# Shaping a nanobody against a HicA family toxin

Target, a HicA family toxin of a type II toxin-antitoxin system: MKMPRNLNGSELVKLLEKVGYQVHHQTGSHVIIKTTQNGENTQSVPNHKPLKIGTLTSILGEVADHLAMDKKALAEQLFRKK

Starting nanobody: QVQLQESGGGLVQAGGSLRLSCAASGRTFSSYAMGWFRQAPGKEREFVATVSQSGSRVVYADFVKGRFTLSRDNAKNMVYLQMNSLKPEDTAVYYCGAWGLAINFRDESQYDYWGQGTQVTVSS

This is the structural model for those sequences.
């Protein structure tokens, strides 16, 4: 699964809502999102347009860890065209 | 579109071991994370363990305490739960389940497919 090259921070935030994250607040140039599913987890998503690929990969890795999923499987679910 | 069938249950003395198997049929087994739950008489179904799609990540319930090992073999469409140091409290029907996208893998309502269960009875 290829990572999208032009994903904005705001678009990632919306996608992560599909897996239980909700916006908590915004601090400067970042949006703070949290979930309580499988325990508490917090992610900080930069307001970049687009996100750097390394940042996207790191956030997805941490979310996949929290969900007990392979990162590839999570990416396929989040970026599926349907 | 996944069908699951557990096997390997039975009667065993406390301290003994059993290996449960879950055979999957249908398409795209490797697209699902797999888990085990158990249900003792008069109790709610409870989470035992889950394994990610490739087998790279495994999470166990706290009561397992290193006694169970969960693995999968995607070439054979099998999931295995090796249960060691069994206690009478482990007596239950064990169910395997599959999910494609679960927000909470500890929540039985989020699993898409279930097997029929296999009985494990541990005598003192």
């Amino acid at each position: 699964m290829k990572m999208p090259r032009n994903l904005n921070g705001s678009e990632l935030v919306k996608l992560l809502e599909k897996v239980g994250y909700q916006v908590h607040h915004q601090t400067g140039s970042h949006v703070i999102i949290k979930t309580t599913q499988n325990g508490e987890n917090t992610q900080s998503v930069p307001n970049h347009k687009p996100l750097k690929i390394g940042t996207l990969t790191s956030i997805l890795g941490e979310v996949a860890d929290h969900l007990a999923m392979d990162k590839k499987a999570l990416a396929e679910q989040l970026f599926r065209k349907k | 579109q996944v069908q699951l069938q557990e096997s390997g249950g039975g009667l065993v003395q406390a301290g003994g071991s059993l290996r449960l198997s879950c055979a999957a049929s249908g398409r795209t087994f490797s697209s699902y994370a797999m888990g085990w739950f158990r249900q003792a008489p008069g109790k709610e179904r409870e989470f035992v363990a889950t394994v990610s799609q490739s087998g790279s990540r495994v999470v166990y319930a706290d009561f397992v305490k290193g006694r169970f090992t969960l693995s999968r073999d995607n070439a054979k469409n099998m999931v295995y739960l090796q249960m060691n140091s069994l206690k009478p409290e482990d007596t239950a029907v064990y169910y395997c389940g599959a999910w494609g996208l679960a927000i909470n893998f500890r929540d039985e309502s989020q699993y898409d497919y279930w097997g029929q269960g296999t009985q494990v009875t541990v005598s003192s």

Numbering runs sequentially along each chain, without an antibody scheme. The site combines the target's loop residues Q37, N38, A68, M69 and D70 with helical residues including V19, D65, L67, A73 and Q77. The binder's CDR2 loop gathers around target D70, while its CDR3 loop reaches from target M69 to N38.

All structures and binding effects here are computational predictions, with no experiments behind them. Each trial alters the incumbent, the best design so far, and its substitutions are carried forward only if the variant ranks higher.

## Trial 1

Q: Binder T50 grazes target A68, while S52 rests against target M69 and hydrogen-bonds to D70. How would you characterise the predicted outcome of T50N+S52D?

A: Greatly impaired binding, with no reliable pose. Aspartate may repel target D70, though the two substitutions cannot be judged separately.

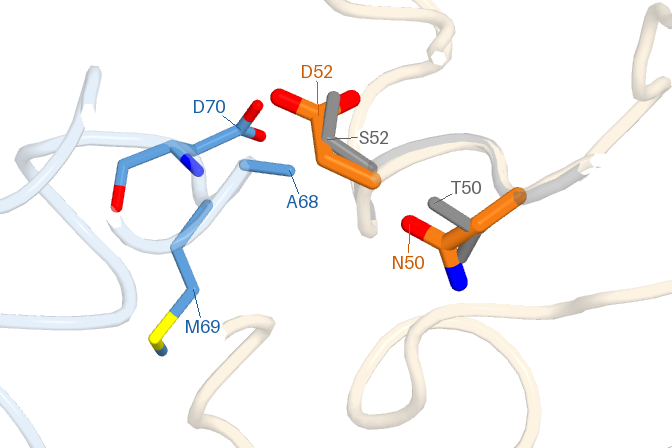
T50N+S52D laid onto the incumbent's pose near target A68, M69 and D70, with old side chains gray, new ones orange and target residues blue. Dashes in these pictures mark polar contacts in a single prediction; the discussion ignores those that don't recur across predictions.

## Trial 2

Q: Binder S54 hydrogen-bonds to target D70 through both side chain and backbone. Binder F105 lies against target N38, L67 and A68. Up, down or flat: where does S54A+F105W send predicted binding?

A: Down, and the pose is uncertain. Alanine lacks the hydroxyl that engages target D70, and tryptophan may be too large for phenylalanine's place.

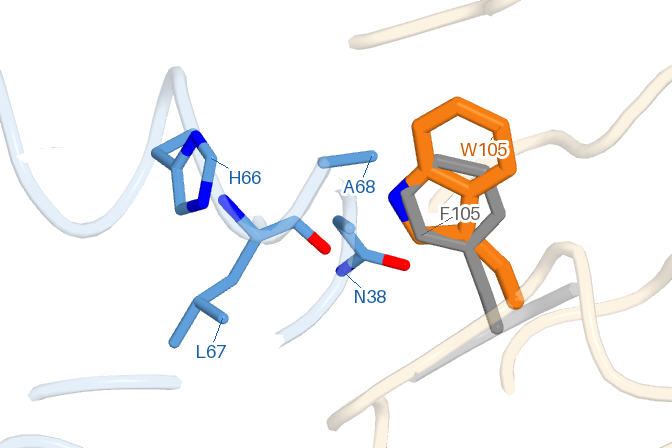
F105W beside target N38, H66, L67 and A68.

## Trial 3

Q: Binder S52 meets target M69 and D70, and F105 meets target N38, L67 and A68. Your verdict on S52F+F105Y: a help, a hindrance or neither?

A: A major hindrance to predicted binding. No dependable pose emerges. Phenylalanine cannot supply serine's hydrogen bond, which may matter, as may tyrosine's added hydroxyl.

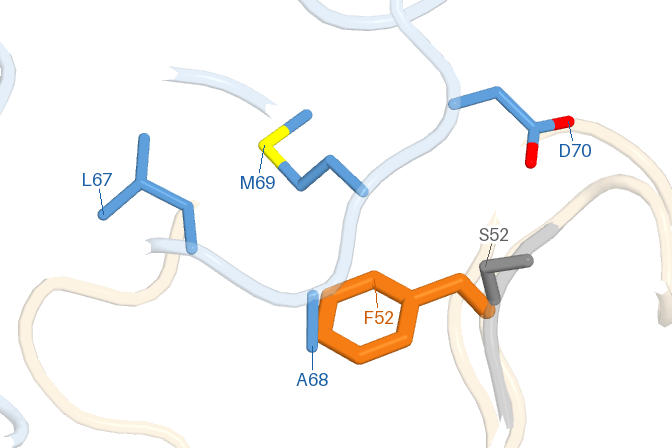
S52F laid onto the incumbent's pose, with target L67, A68, M69 and D70.

## Trial 4

Q: Binder S54 bonds to target D70, and I103 nestles against target V19, G20 and Q37. Would S54R+I103T help or hurt the interaction?

A: Hurt, by prediction, leaving the placement unclear. Arginine complements aspartate's charge but may be too long to reproduce serine's close bond, while threonine offers less nonpolar surface.

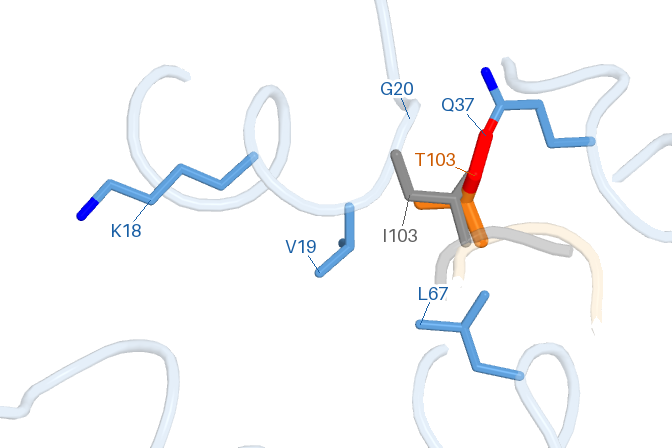
I103T among target K18, V19, G20, Q37 and L67.

## Trial 5

Q: Binder Q53 bonds to target D70's backbone and touches A73. Binder R57 forms a salt bridge with target D65 and leans on A68. Does Q53W+R57H hold the target as well as before?

A: No, its predicted hold is far weaker, without a settled pose. Shorter, mostly neutral histidine probably forfeits the salt bridge, and tryptophan's bulk could add a cost.

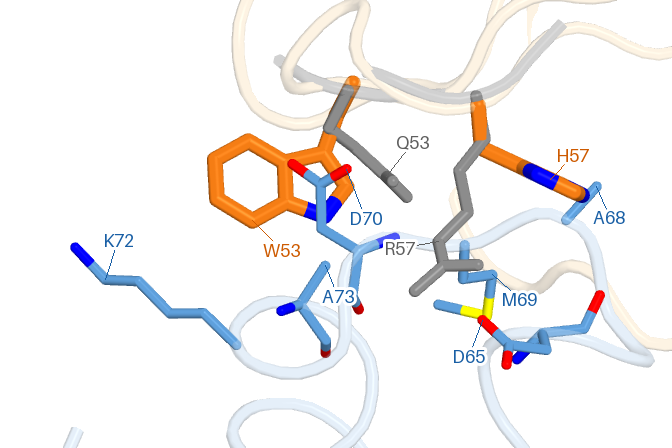
Q53W+R57H laid onto the incumbent's pose near target D65, A68, D70 and A73.

## Trial 6

Q: Binder W99 sits against target M69, and N104 against target Q37 and N38. How would you describe binding after W99F+N104L?

A: Severely impaired in the prediction, with no trustworthy contacts. The smaller ring may cover methionine less well, and leucine may suit its polar neighbours poorly.

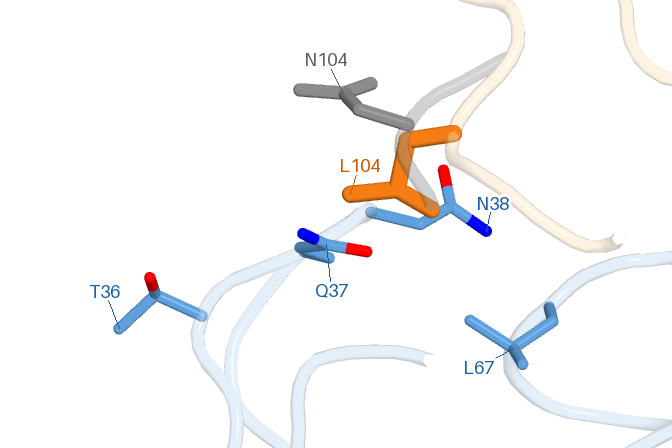
N104L with target T36, Q37, N38 and L67.

## Trial 7

Q: Binder S54 hydrogen-bonds to target D70, while A102 only brushes target L67. Is predicted binding up, down or flat with S54E+A102S?

A: Sharply down, and the pose is unresolved. Replacing a hydrogen-bond donor with a negative charge beside target D70 is a plausible cause, although A102S may contribute.

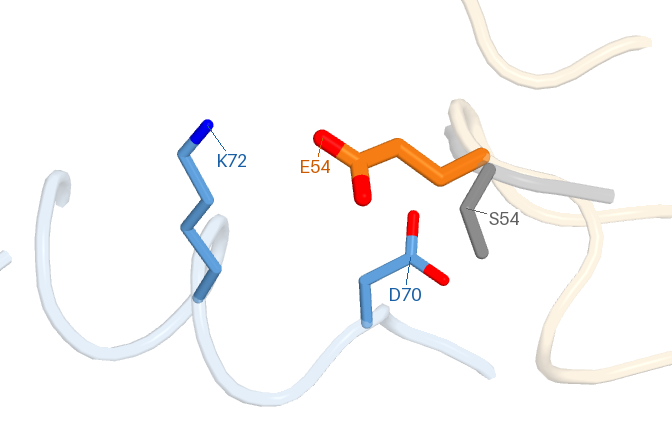
S54E beside target D70 and K72.

## Trial 8

Q: Binder S54 engages target D70, and L101 fits against target V19, M69 and Q77. Is S54Y+L101A a help, a hindrance or neither?

A: A large predicted hindrance, yielding no convincing complex. Tyrosine probably holds its hydroxyl too far out to stand in for serine. Whether trimming the leucine also matters is unclear.

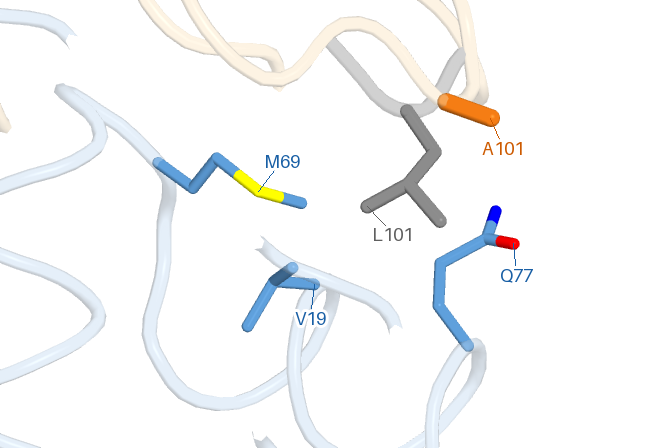
L101A laid onto the incumbent's pose, with target V19, M69 and Q77.

## Trial 9

Q: Binder S56 hydrogen-bonds to target D70, and F105 covers target N38, L67 and A68. Would S56T+F105N help or hurt?

A: It is predicted to hurt badly, with no reliable placement. Threonine keeps a hydroxyl, so suspicion falls more on exchanging a broad nonpolar ring for a small amide.

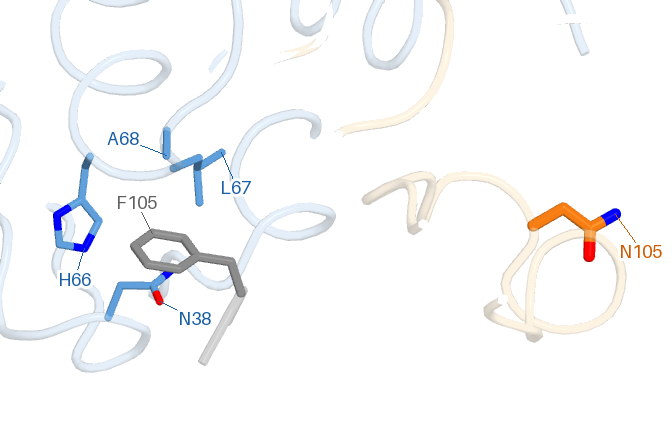
F105N laid onto the incumbent's pose, with target N38, H66, L67 and A68.

## Trial 10

Q: Binder S52 contacts target M69 and D70, and I103 contacts target V19, G20 and Q37. Does S52K+I103L hold on as well as the incumbent?

A: No, it is predicted to hold far less well, and its pose is doubtful. Lysine may overshoot target D70 despite the favorable charge, and leucine's different branching could disturb CDR3.

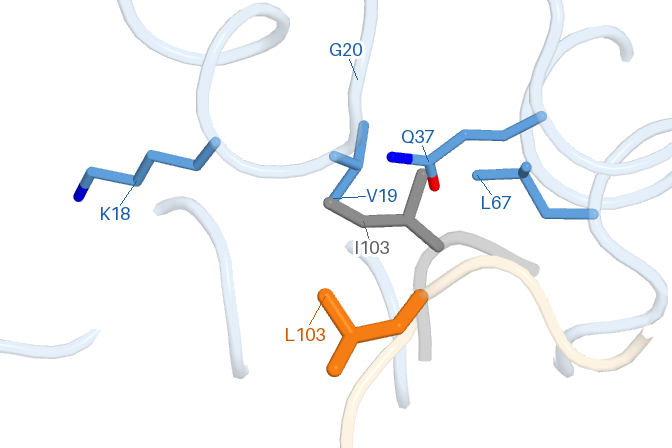
I103L among target K18, V19, G20, Q37 and L67.

## Trial 11

Q: Binder Q53 and S54 both hydrogen-bond to target D70. What is the predicted binding outcome of Q53F+S54K?

A: Heavily impaired binding, with no clear pose. Changing adjacent partners of the same aspartate may disrupt a geometry that positive charge alone cannot restore.

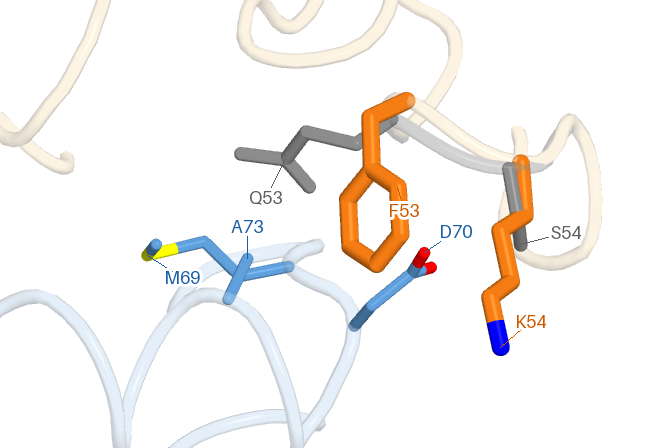
Q53F+S54K laid onto the incumbent's pose, with target M69, D70 and A73.

## Trial 12

Q: Binder S56 bonds to target D70, and N104 rests on target Q37 and N38. Up, down or flat for S56T+N104S?

A: Predicted binding goes down, and the contacts cannot be read reliably. Serine may reach less of the target loop. However, both variants carrying S56T lose, so threonine's extra methyl may not be harmless.

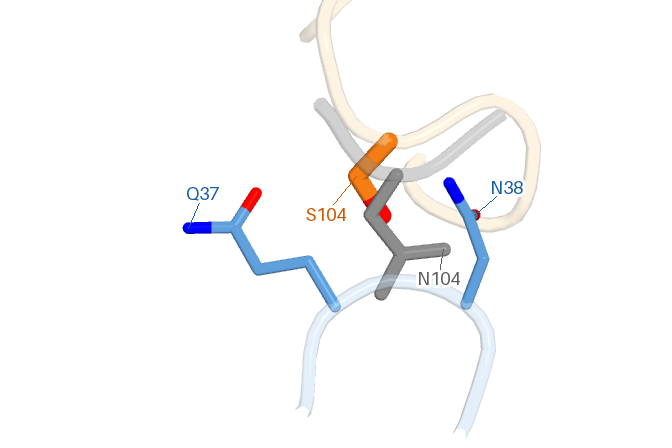
N104S beside target Q37 and N38.

## Trial 13

Q: Binder S52 touches target M69 and D70, while R57 pairs with target D65. What is your verdict on S52Y+R57K: help, hindrance or neither?

A: A severe predicted hindrance, without a credible pose. Lysine preserves the charge, making crowding by tyrosine a reasonable guess. The starting nanobody is still the incumbent.

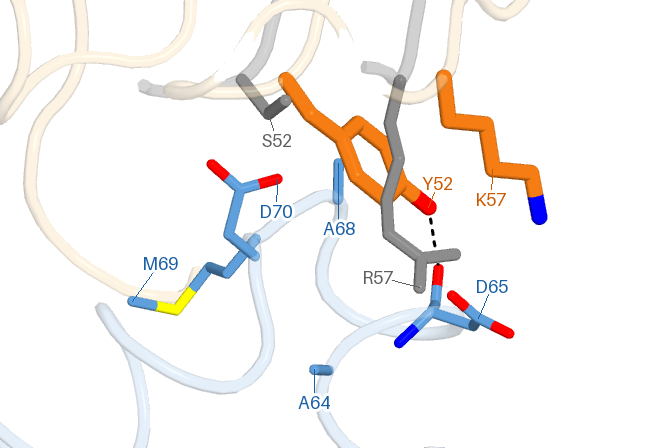
S52Y+R57K near target D65, A68, M69 and D70.

## Trial 14

Q: Binder S52 touches target M69 and bonds to D70, while L101 lies against target V19, M69 and Q77. Would S52N+L101R help or hurt?

A: It is predicted to help greatly, and both substitutions enter the incumbent. Binder N52 keeps serine's contacts and adds target A68, whereas R101 only skims target M69 and Q77.

Elsewhere, binder Q53 shifts its packing from target A73 to D70, W99 gains target A68, and A102 replaces I103 against target V19. Binder S56 loses its bond to target D70. Compact, neutral asparagine may fill more space while still donating a hydrogen bond, but neither substitution can take sole credit.

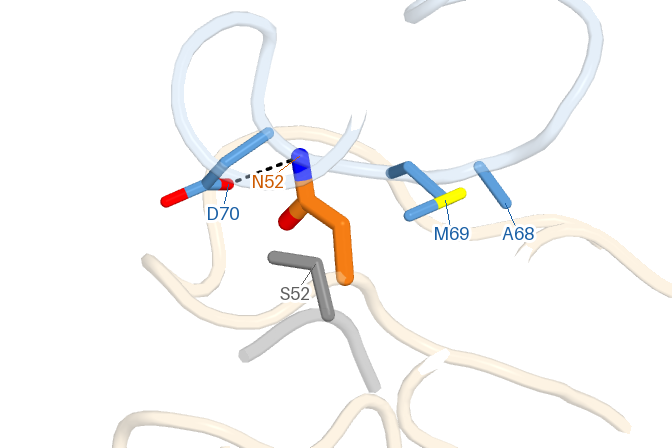
S52N with target A68, M69 and D70.

## Trial 15

Q: Binder Q53 rests on target D70 and bonds to its backbone, while W99 covers target A68 and M69. Does Q53I+W99R keep as good a hold?

A: No, the predicted hold is much poorer. Binder I53 bonds to target D70 through its own backbone, and R99 bonds to target A68's backbone, but both positions lose their packing. Binder N52 gains packing against target D70, I103 takes target V19 back from A102, and I103 and N104 lose contacts with target Q37. The new contacts seem a poor exchange for the lost coverage.

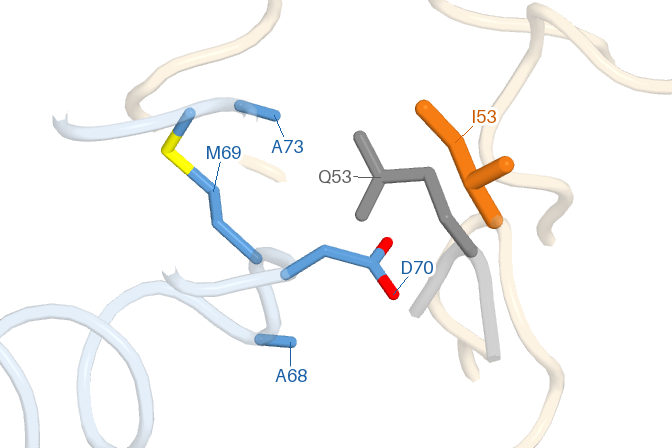
Q53I near target A68, M69, D70 and A73.

## Trial 16

Q: Binder N52 contacts target A68, M69 and D70, and R106 hydrogen-bonds to target N38's backbone. How would you characterise N52K+R106F?

A: Strongly impaired predicted binding, with no dependable pose. Lysine again may be too long for position 52, and phenylalanine's side chain cannot replace arginine's hydrogen bond.

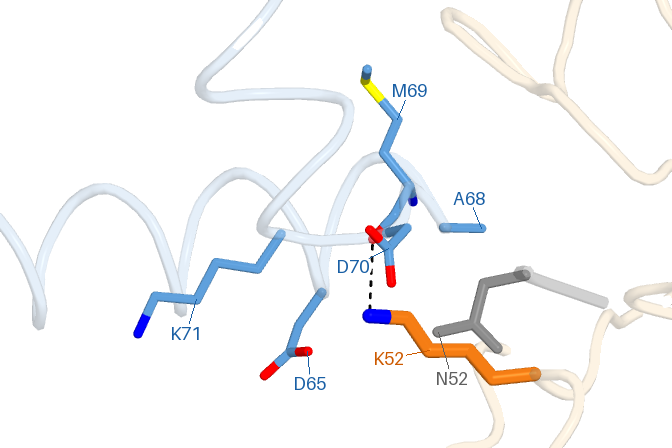
N52K among target D65, A68, M69, D70 and K71.

## Trial 17

Q: Binder I103 bonds through its backbone to target Q37 and N38, and R106 bonds to target N38's backbone. Does I103K+R106V move predicted binding up, down or nowhere?

A: Far down. Binder K103 merely brushes target N38 and L67, and V106 hardly reaches target N38. Binder R101 and A102 gain packing against target Q77 and M69 respectively, apparently too little to offset the lost hydrogen bonds.

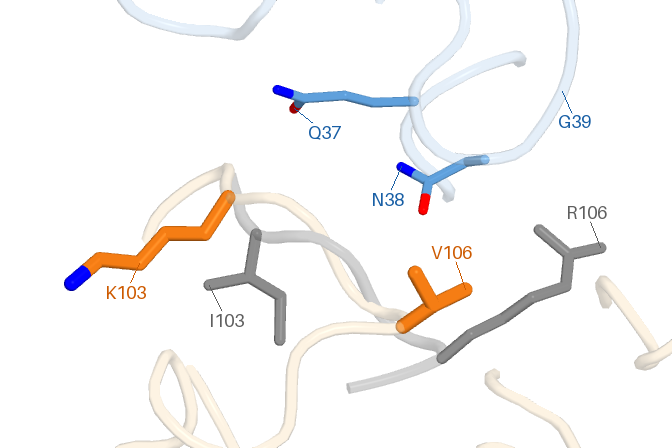
I103K+R106V beside target Q37, N38 and G39.

## Trial 18

Q: Binder S31, in CDR1, has no lasting target contact, and G100 just grazes target M69. Is S31D+G100K a help, a hindrance or neither?

A: A help to predicted binding, so both substitutions are kept. Binder D31 still has no consistent partner, K100 only skims target M69 and Q77, and I103 loses its backbone bond to target Q37. These contacts do not explain the gain.

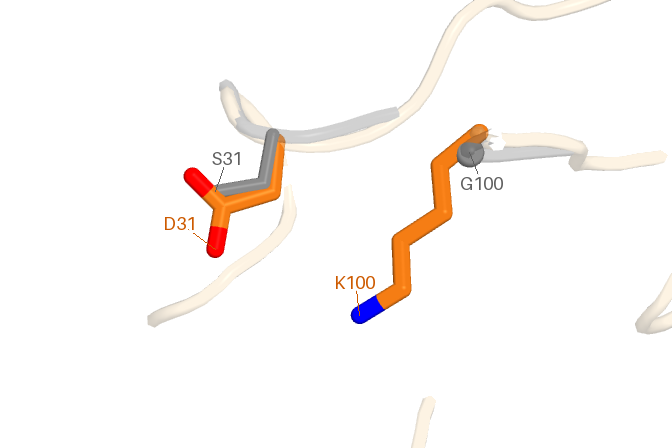
S31D+G100K, with no target residue close enough to be drawn.

## What this target wants

The best design, S31D+S52N+G100K+L101R, ranks far above the start and has a confidently predicted interface.

Its sequence: QVQLQESGGGLVQAGGSLRLSCAASGRTFSDYAMGWFRQAPGKEREFVATVNQSGSRVVYADFVKGRFTLSRDNAKNMVYLQMNSLKPEDTAVYYCGAWKRAINFRDESQYDYWGQGTQVTVSS

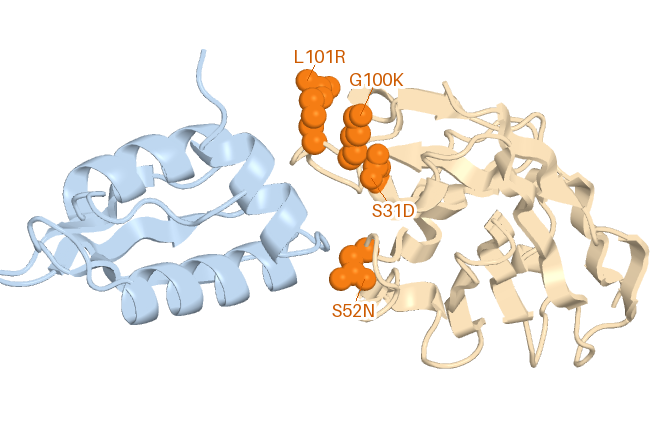
The final complex, with the target pale blue, the binder pale orange and side chains that differ from the start as orange spheres.

The predictions favor neutral, polar residues around target D70: binder N52, Q53 and S54 all hydrogen-bond to it. Nearby, binder R57 bonds to target D65's backbone.

In CDR3, they favor aromatic coverage, with W99 over target A68 and M69, and F105 over target N38, L67 and A68. Binder A102 touches target V19 and bonds through its backbone to Q77, while N104 rests on target Q37. The backbones of binder I103 and F105, together with the side chain of R106, hydrogen-bond to target N38. Binder D31, K100 and R101 arrive in winning pairs, but make little or no direct contact.

Because every trial pairs substitutions, advice on single positions is an inference. With that caution, the predictions favor avoiding charged or aromatic side chains at binder positions 52 and 54, keeping W99 and F105, and preserving the hydrogen bonds to target D70 and N38.